Substitutions in a minibinder modeled against a bacterial CENP-V/GFA domain-containing protein

Target, a bacterial CENP-V/GFA domain-containing protein: MIAATCHCGAVRVEVPRKPRSLTNCNCSICRRYGTLWAYYKASEVRVSAAPGATSDYAWGDRRLRFVRCNICACITHWEHILPAASSRVGVNARNFEPESLGPVRIRLLDGASTWKYLG

Starting binder, 70 residues: GIEEVEPGYYEYELLFYVEEFDNEISFYIYFAKNEDGEWEVVEVDYPGYLEISEEVEQEAVAEFKERVLN

This is the structural model for those sequences.
Amino acid sequence: MIAATCHCGAVRVEVPRKPRSLTNCNCSICRRYGTLWAYYKASEVRVSAAPGATSDYAWGDRRLRFVRCNICACITHWEHILPAASSRVGVNARNFEPESLGPVRIRLLDGASTWKYLG
Amino acid sequence: GIEEVEPGYYEYELLFYVEEFDNEISFYIYFAKNEDGEWEVVEVDYPGYLEISEEVEQEAVAEFKERVLN
């Protein structure tokens, strides 16, 4: 397992392997958060935090909730509000120590308009 | 185009129309040779917030095989 933490350490997110790439999405919420997403199946992600340590935000059609630490405000991950068996979690890879990931390809996603990765 | 992302593991981006979204979606197809020396798809990725059914994923894989592996 590889771990990411918010800045203050109150929220820990563990994933089973290094991501092959990170997604930089240009949609309205993602560009404001400045996040880089690593995607995993929901069953593969372990979130550790005390009760009450996190808050979330849902927008638009309210399909996703974006989770943040209540102390340092770091965005830790997003998840589906009504998950299916195939549902994934987006982990904010900026919360990994850089040496735990090493060099990782970043892909630009036009999530605002076309839903295509840009070259 | 095909890109070797790790020794023996390759990546191809397939733009594939998905009726549910009325849009072409980027599918990243990862493939490598198996123990028998035949190419096989080992992983499929796409924008993580999209809910892609196994059926649609298999359709994209089939098109990849037709266009790239023959």
């Amino acid at each position: 397992m590889i771990a990411a933490t918010c800045h203050c350490g109150a929220v820990r997110v563990e994933v089973p392997r290094k991501p092959r790439s990170l997604t930089n999405c240009n949609c309205s919420i993602c560009r404001r958060y400045g996040t880089l997403w690593a995607y995993y199946k929901a069953s593969e992600v372990r979130v550790s935090a005390a009760p009450g340590a996190t808050s979330d935000y849902a927008w638009g059609d309210r399909r996703l909730r974006f989770v943040r630490c209540n102390i340092c405000a770091c965005i830790t991950h997003w998840e589906h509000i009504l998950p299916a068996a195939s549902s994934r979690v987006g982990v904010n890879a900026r919360n990994f120590e850089p040496e735990s990931l090493g060099p990782v390809r970043i892909r630009l996603l036009d999530g605002a308009s076309t839903w295509k990765y840009l070259g | 185009g095909i890109e070797e992302v790790e020794p023996g593991y390759y990546e191809y981006e397939l733009l594939f129309y998905v009726e549910e979204f009325d849009n072409e979606i980027s599918f990243y197809i990862y493939f490598a040779k198996n123990e028998d020396g035949e190419w096989e798809v080992v992983e499929v990725d796409y924008p993580g917030y999209l809910e892609i059914s196994e059926e649609v994923e298999q359709e994209a894989v089939a098109e990849f095989k037709e266009r790239v592996l023959n």

The site on the target combined basic residues (R20, R88, R105, R107 and K116) with an aromatic and aliphatic surface (W78, L109, W115 and Y117). The binder's third strand lay along target residues T114 to Y117, and acidic side chains on its other strands paired with the arginines. A binder loop running from Y46 to E51 covered the nonpolar surface and reached target H80, S86 and S87.

All structures and binding effects were computed, and none was tested experimentally. Each round compared a variant with the parent sequence, the highest-ranked design at that point.

Round 1 made the substitution Y28→F in the binder's third strand, where the tyrosine rested against target R107 and Y117. The variant was predicted to keep the affinity of the parent sequence and was not adopted. Phenylalanine met the same residues, suggesting that the ring mattered more than the hydroxyl.

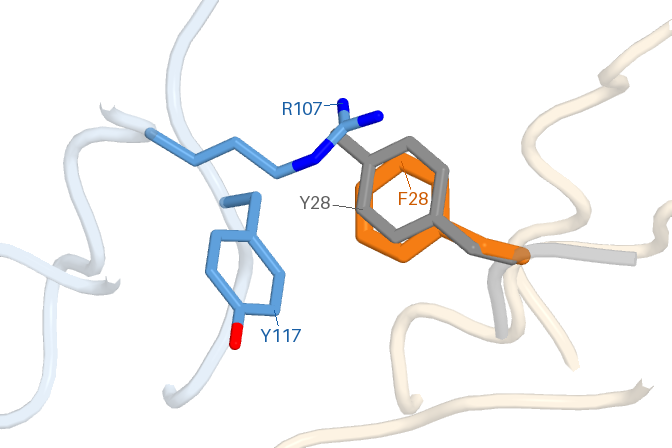
Y28→F, with the old side chain in gray, the new one in orange, and target R107 and Y117 in blue. Dashes in these pictures mark polar contacts in a single prediction; the description keeps to bonds found in a majority of the models.

Round 2 introduced Y49→Q in the binder loop, replacing a ring that lay against target W78 and L109. This made for a better predicted binder, which became the parent sequence. Q49 hydrogen-bonded to target Y39 and fitted among Y39, L64, W78 and W115. Binder P47 gained contact with target W115 as F21 and I25 lost it, and the G48 backbone bonded to target H80. The slimmer side chain probably let the loop settle while supplying a polar partner for the target tyrosine.

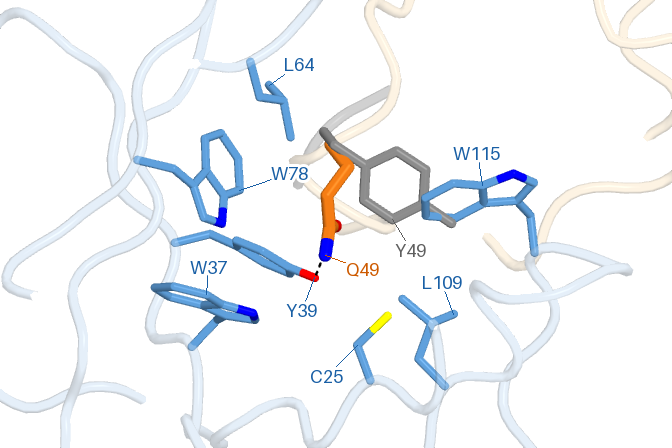
Y49→Q among target C25, W37, Y39, L64, W78, L109 and W115.

In round 3, E11→D shortened a second-strand residue that formed a salt bridge with target R105. No net effect on binding was predicted, and the parent sequence stood. D11 paired with target R107 instead, so one ion pair apparently replaced another of similar value.

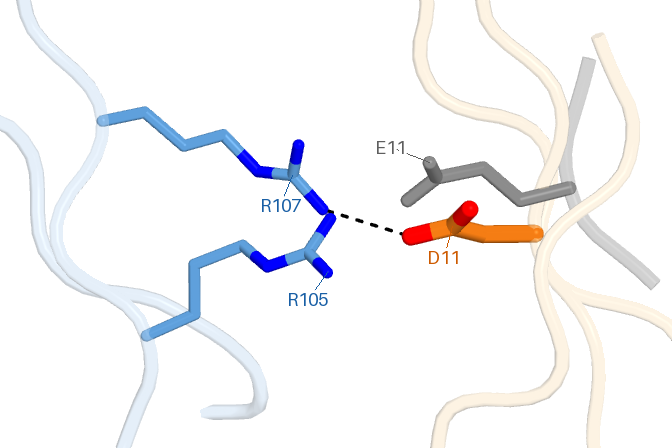
E11→D beside target R105 and R107.

Round 4 tested F21→R at a binder loop position that only grazed target R63. The variant was expected to hold about the same affinity and was set aside. The arginine brought a like charge near R63, perhaps tolerated because the position lay at the margin of the interface.

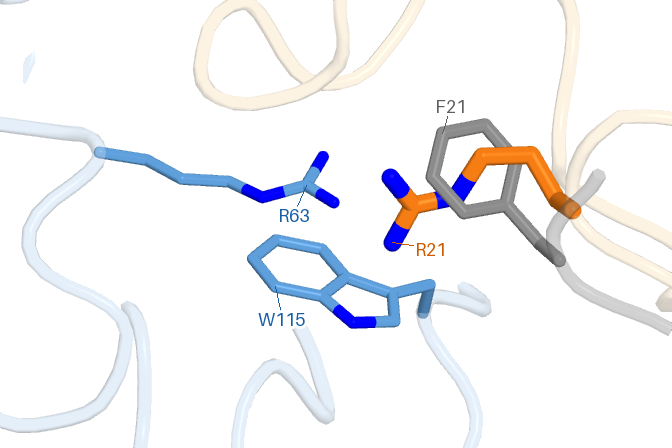
F21→R with target R63 and W115.

Round 5 applied Q49→V to the glutamine that bonded to target Y39 and contacted L64, W78 and W115. The result was a worse binder in the model, and Q49 stayed. Valine reached only the tryptophans, while binder P47 and G48 lost their respective contacts with target W115 and H80. A short, branched side chain seemed to lack both the reach and the polar tip that this pocket favored.

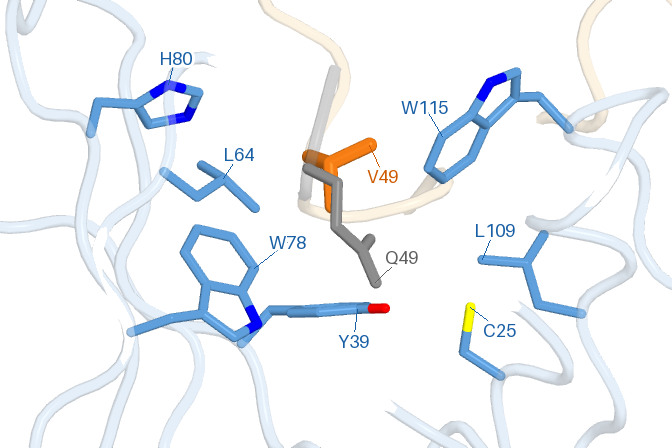
Q49→V among target C25, Y39, L64, W78, H80, L109 and W115.

Round 6 combined P47→I/G48→N. The proline had lain against target L109, W115 and Y117, and the glycine backbone had bonded to target H80. Severe impairment of binding was predicted, and the pair was rejected. The binder could no longer be placed reliably on the target. Proline and glycine both have unusual backbone preferences, so the loop may have lost its shape, although neither substitution could be blamed individually.

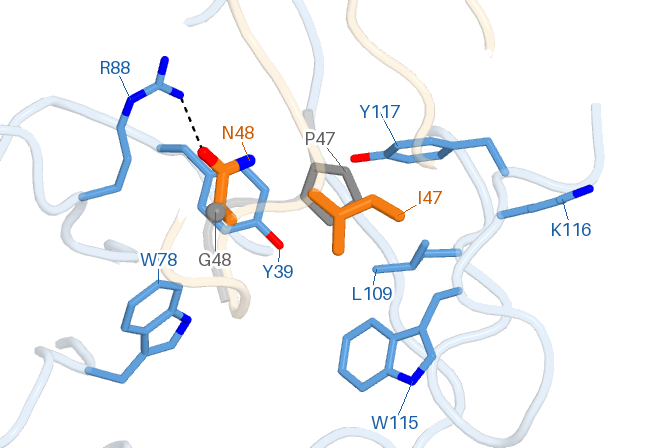
P47→I/G48→N with target Y39, W78, R88, L109, W115, K116 and Y117.

Round 7 placed Y30→D in the third strand, where the ring leaned on target R20. The variant's computed affinity matched that of the parent sequence, which was retained. D30 formed a salt bridge with the same arginine, apparently an even trade of packing for charge pairing.

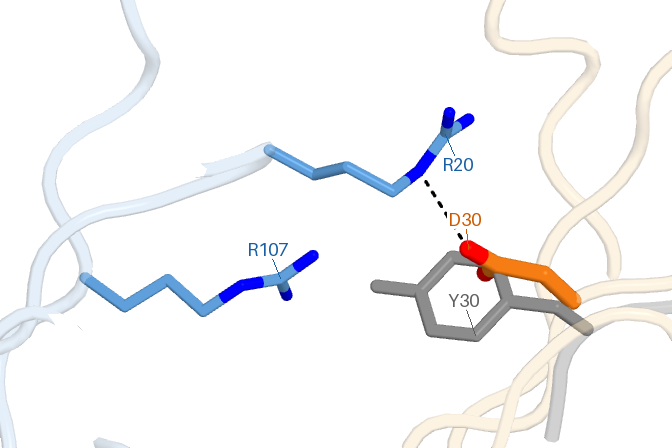
Y30→D beside target R20 and R107.

Round 8 made Y9→E at a second-strand position with no consistent target contact. The substitution gave a better predicted binder and was carried forward. E9 formed a salt bridge with target R20, and binder Y28 gained a hydrogen bond to target R107. Unlike the acid at position 30, this one engaged R20 without giving up an existing contact, which may explain the benefit.

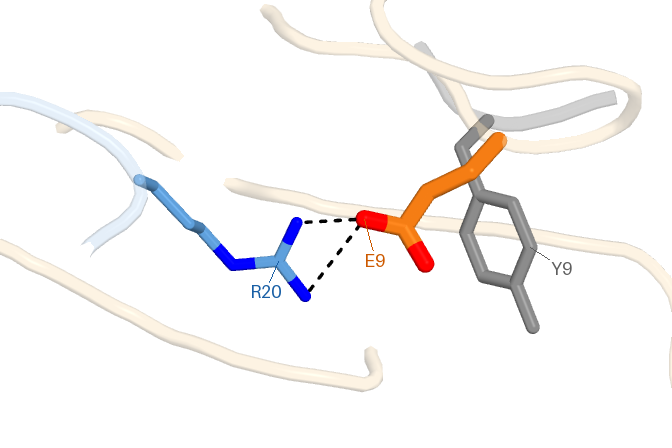
Y9→E beside target R20.

In round 9, the binder was changed by I25→M/L50→N. Third-strand I25 had just brushed target W115, whereas loop residue L50 had packed against it. Modeled binding was impaired, and neither change was kept. Both new residues met W115 much as before, and binder E24 gained a salt bridge with target K116, so the contacts did not explain the loss. Asparagine may have covered the indole less well than leucine, but it was not tested alone.

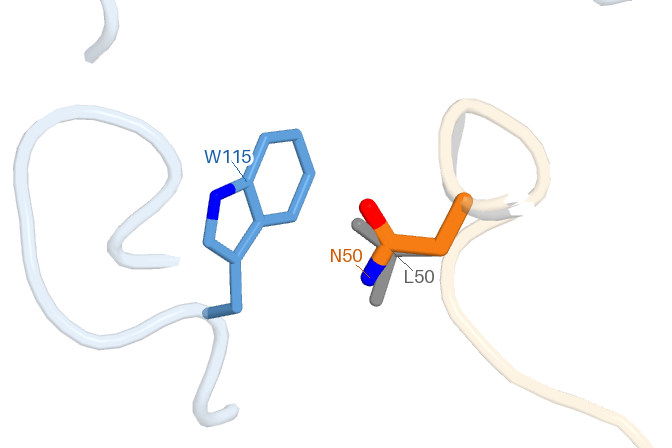
L50→N against target W115.

Round 10 tested E54→V in the binder's helix, where the glutamate made glancing contact with target S86. The variant was predicted to neither gain nor lose appreciable affinity, and the parent sequence remained. Valine had no persistent target contact, and the backbone hydrogen bond from binder V44 to target R88 disappeared without evident cost.

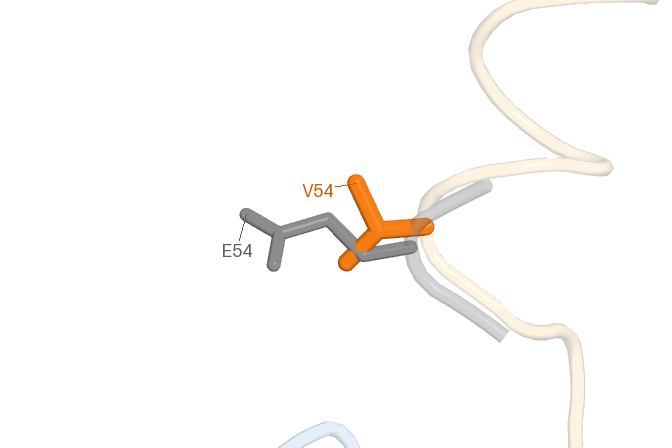
E54→V, with no target residue near enough to be drawn.

Round 11 combined Y28→F/E51→Q. Y28 had hydrogen-bonded to target R107 and lain against R107 and Y117, while loop residue E51 had contacted target H80 and bonded to S87. Together the substitutions made for a better predicted binder, and both entered the parent sequence. F28 preserved the packing, and Q51 kept the H80 contact and S87 bond while adding a hydrogen bond to the backbone of target L82. Binder N23 and E24 gained bonds to target K116, although S26 lost its bond to target Y117. Because Y28→F alone had been neutral in an earlier background, the new amide was the likelier contributor.

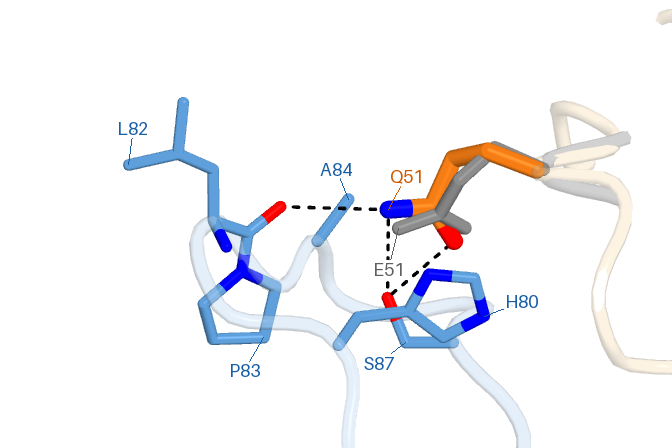
E51→Q with target H80, L82, P83, A84 and S87.

Round 12 altered the loop by Y46→Q/G48→Y, where Y46 had rested on target R88 and the G48 backbone had bonded to target H80. The computed consequence was weaker binding, and the variant was dropped. Q46 only skimmed target Y39 and Y117, whereas Y48 lay against target Y39 and R88 and kept the H80 bond. Backbone bonds from binder E24 to target K116 and from binder V44 to target R88 were lost. Relocating the ring may have shifted the binder, though the two effects were not separable.

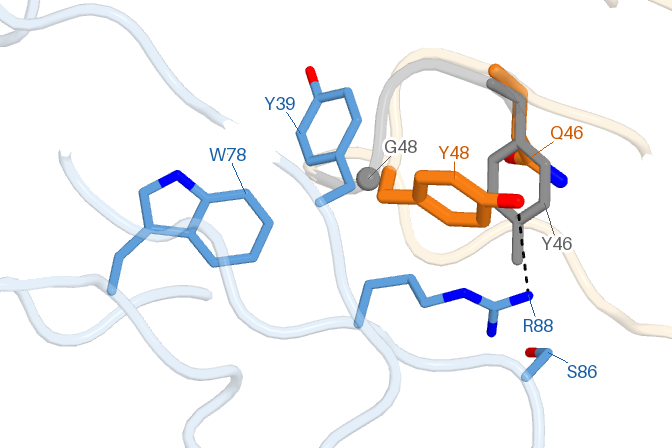
Y46→Q/G48→Y with target Y39, W78, S86 and R88.

Round 13 introduced G48→L alone, at the glycine whose backbone bonded to target H80. The variant was predicted to lose much of its affinity and was discarded. No dependable bound arrangement emerged. Since a variant with the larger tyrosine here had still docked, bulk alone was an incomplete explanation, and the loop may have relied on the backbone freedom of glycine.

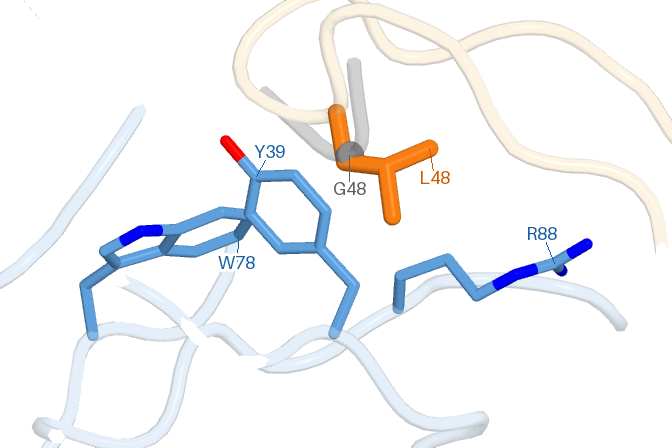
G48→L with target Y39, W78 and R88.

Round 14 paired E9→K/E54→D, replacing the glutamate that bridged to target R20 and the one that grazed target S86. This yielded a worse predicted binder, which was not kept. K9 set a positive charge near R20, and binder E43 stopped packing against that arginine, although binder E6 gained a salt bridge to it. D54 remained marginal. Charge repulsion was a plausible cause, but neither change was isolated.

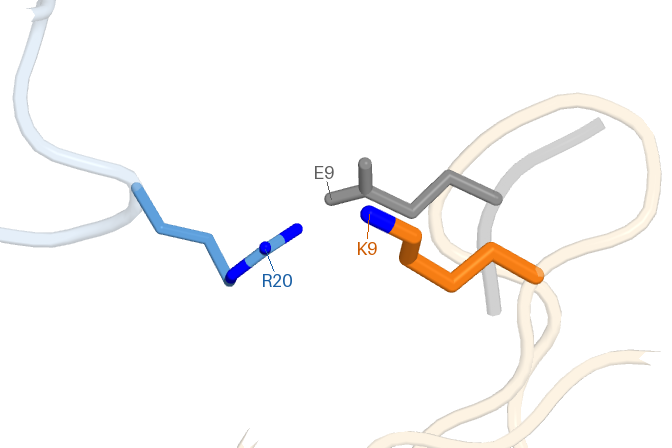
E9→K beside target R20.

In round 15, S26→W enlarged a third-strand residue that touched target Y117. No net change in modeled binding followed, and serine was retained. The tryptophan spanned target K116 and Y117, and binder E13 gained a salt bridge with target R107. Why these additions brought no benefit was unclear.

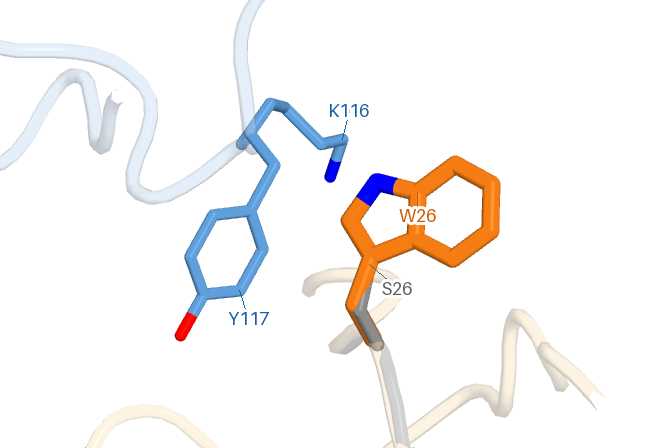
S26→W against target K116 and Y117.

Round 16 made Q49→D, replacing the amide that bonded to target Y39 amid L64, W78 and W115. The variant was expected to lose affinity sharply, and the parent sequence stood. D49 gave up Y39 and formed a salt bridge and a backbone bond with target R63, while binder P47 lost contact with target W115. A short, charged side chain was probably costly to desolvate in such nonpolar surroundings.

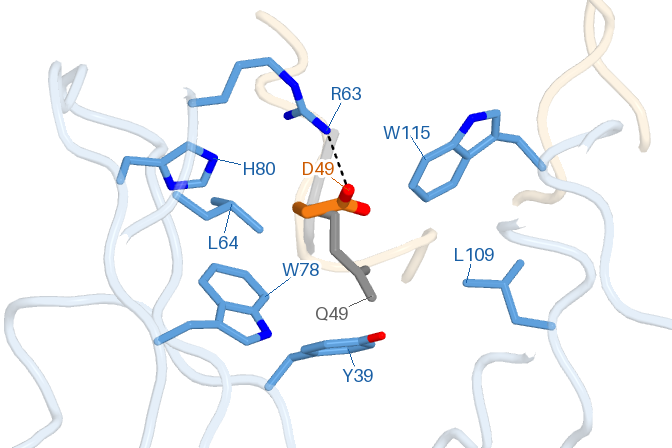
Q49→D among target Y39, R63, L64, W78, H80, L109 and W115.

Round 17 tested E54→L at the helical glutamate that lightly touched target S86. It made for a better binder in the model and was carried forward. L54 touched S86 just as lightly, so the contacts offered no explanation. Leucine suits a helix better than valine does, which might account for the difference from round 10.

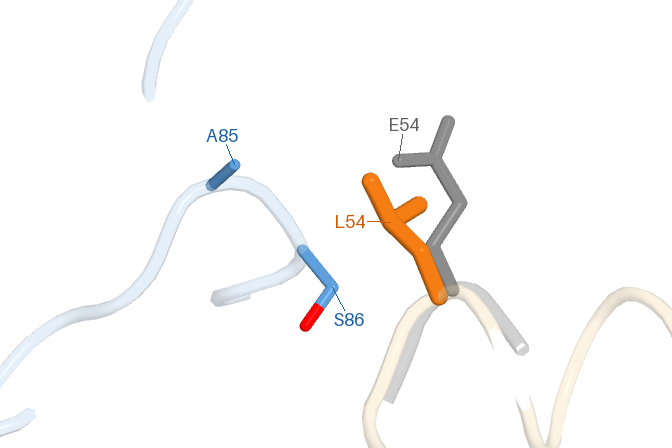
E54→L near target A85 and S86.

In round 18, the binder was changed by Q49→W, again at the glutamine held by target Y39, L64, W78 and W115. Marked impairment of binding was predicted, and the substitution was rejected. The tryptophan contacted target L64, W78, L109 and W115, and its backbone bonded to H80, but the Y39 hydrogen bond vanished and contacts around target R88 rearranged. The rigid indole probably displaced the loop while failing to replace the amide's polar interaction.

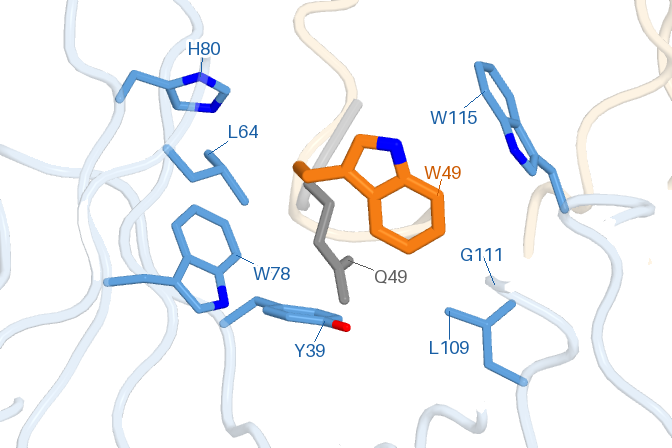
Q49→W among target Y39, L64, W78, H80, L109, G111 and W115.

The best design overall was the round 17 variant, which carried Y9→E/Y28→F/Y49→Q/E51→Q/E54→L. It ranked far above the starting design in predicted binding, and its interface was modeled with confidence.

Final binder: GIEEVEPGEYEYELLFYVEEFDNEISFFIYFAKNEDGEWEVVEVDYPGQLQISLEVEQEAVAEFKERVLN

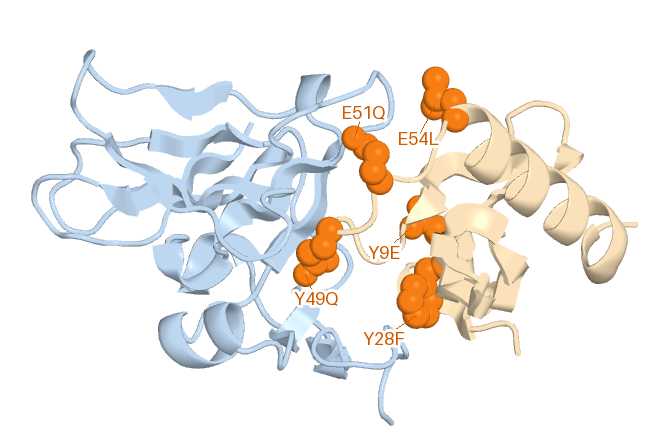
The final complex, with the target in pale blue, the binder in pale orange, and side chains that differ from the start as orange spheres.

Against this target, the predictions favored an interface centered on binder loop positions 46 to 51. Position 49 was best served by glutamine, neutral and long enough to bond to target Y39 within a largely nonpolar pocket. Tyrosine and valine ranked lower there, and aspartate and tryptophan far lower. The preferred loop also kept Y46 on target R88, P47 on target L109, W115 and Y117, glycine at 48, and L50 on target W115, with Q51 bonding to target L82 and S87. Apart from positions 48 and 49, that evidence came from paired substitutions.

Outside the loop, the predictions favored an acid at binder position 9 facing target R20, and leucine at helical position 54. Either tyrosine or phenylalanine served at 28, and positions 11, 21, 26 and 30 tolerated the changes tried without gaining from them. The models argued against replacing G48, placing a charge or a bulky ring at 49 and, less certainly, making position 50 polar or presenting a positive charge to target R20.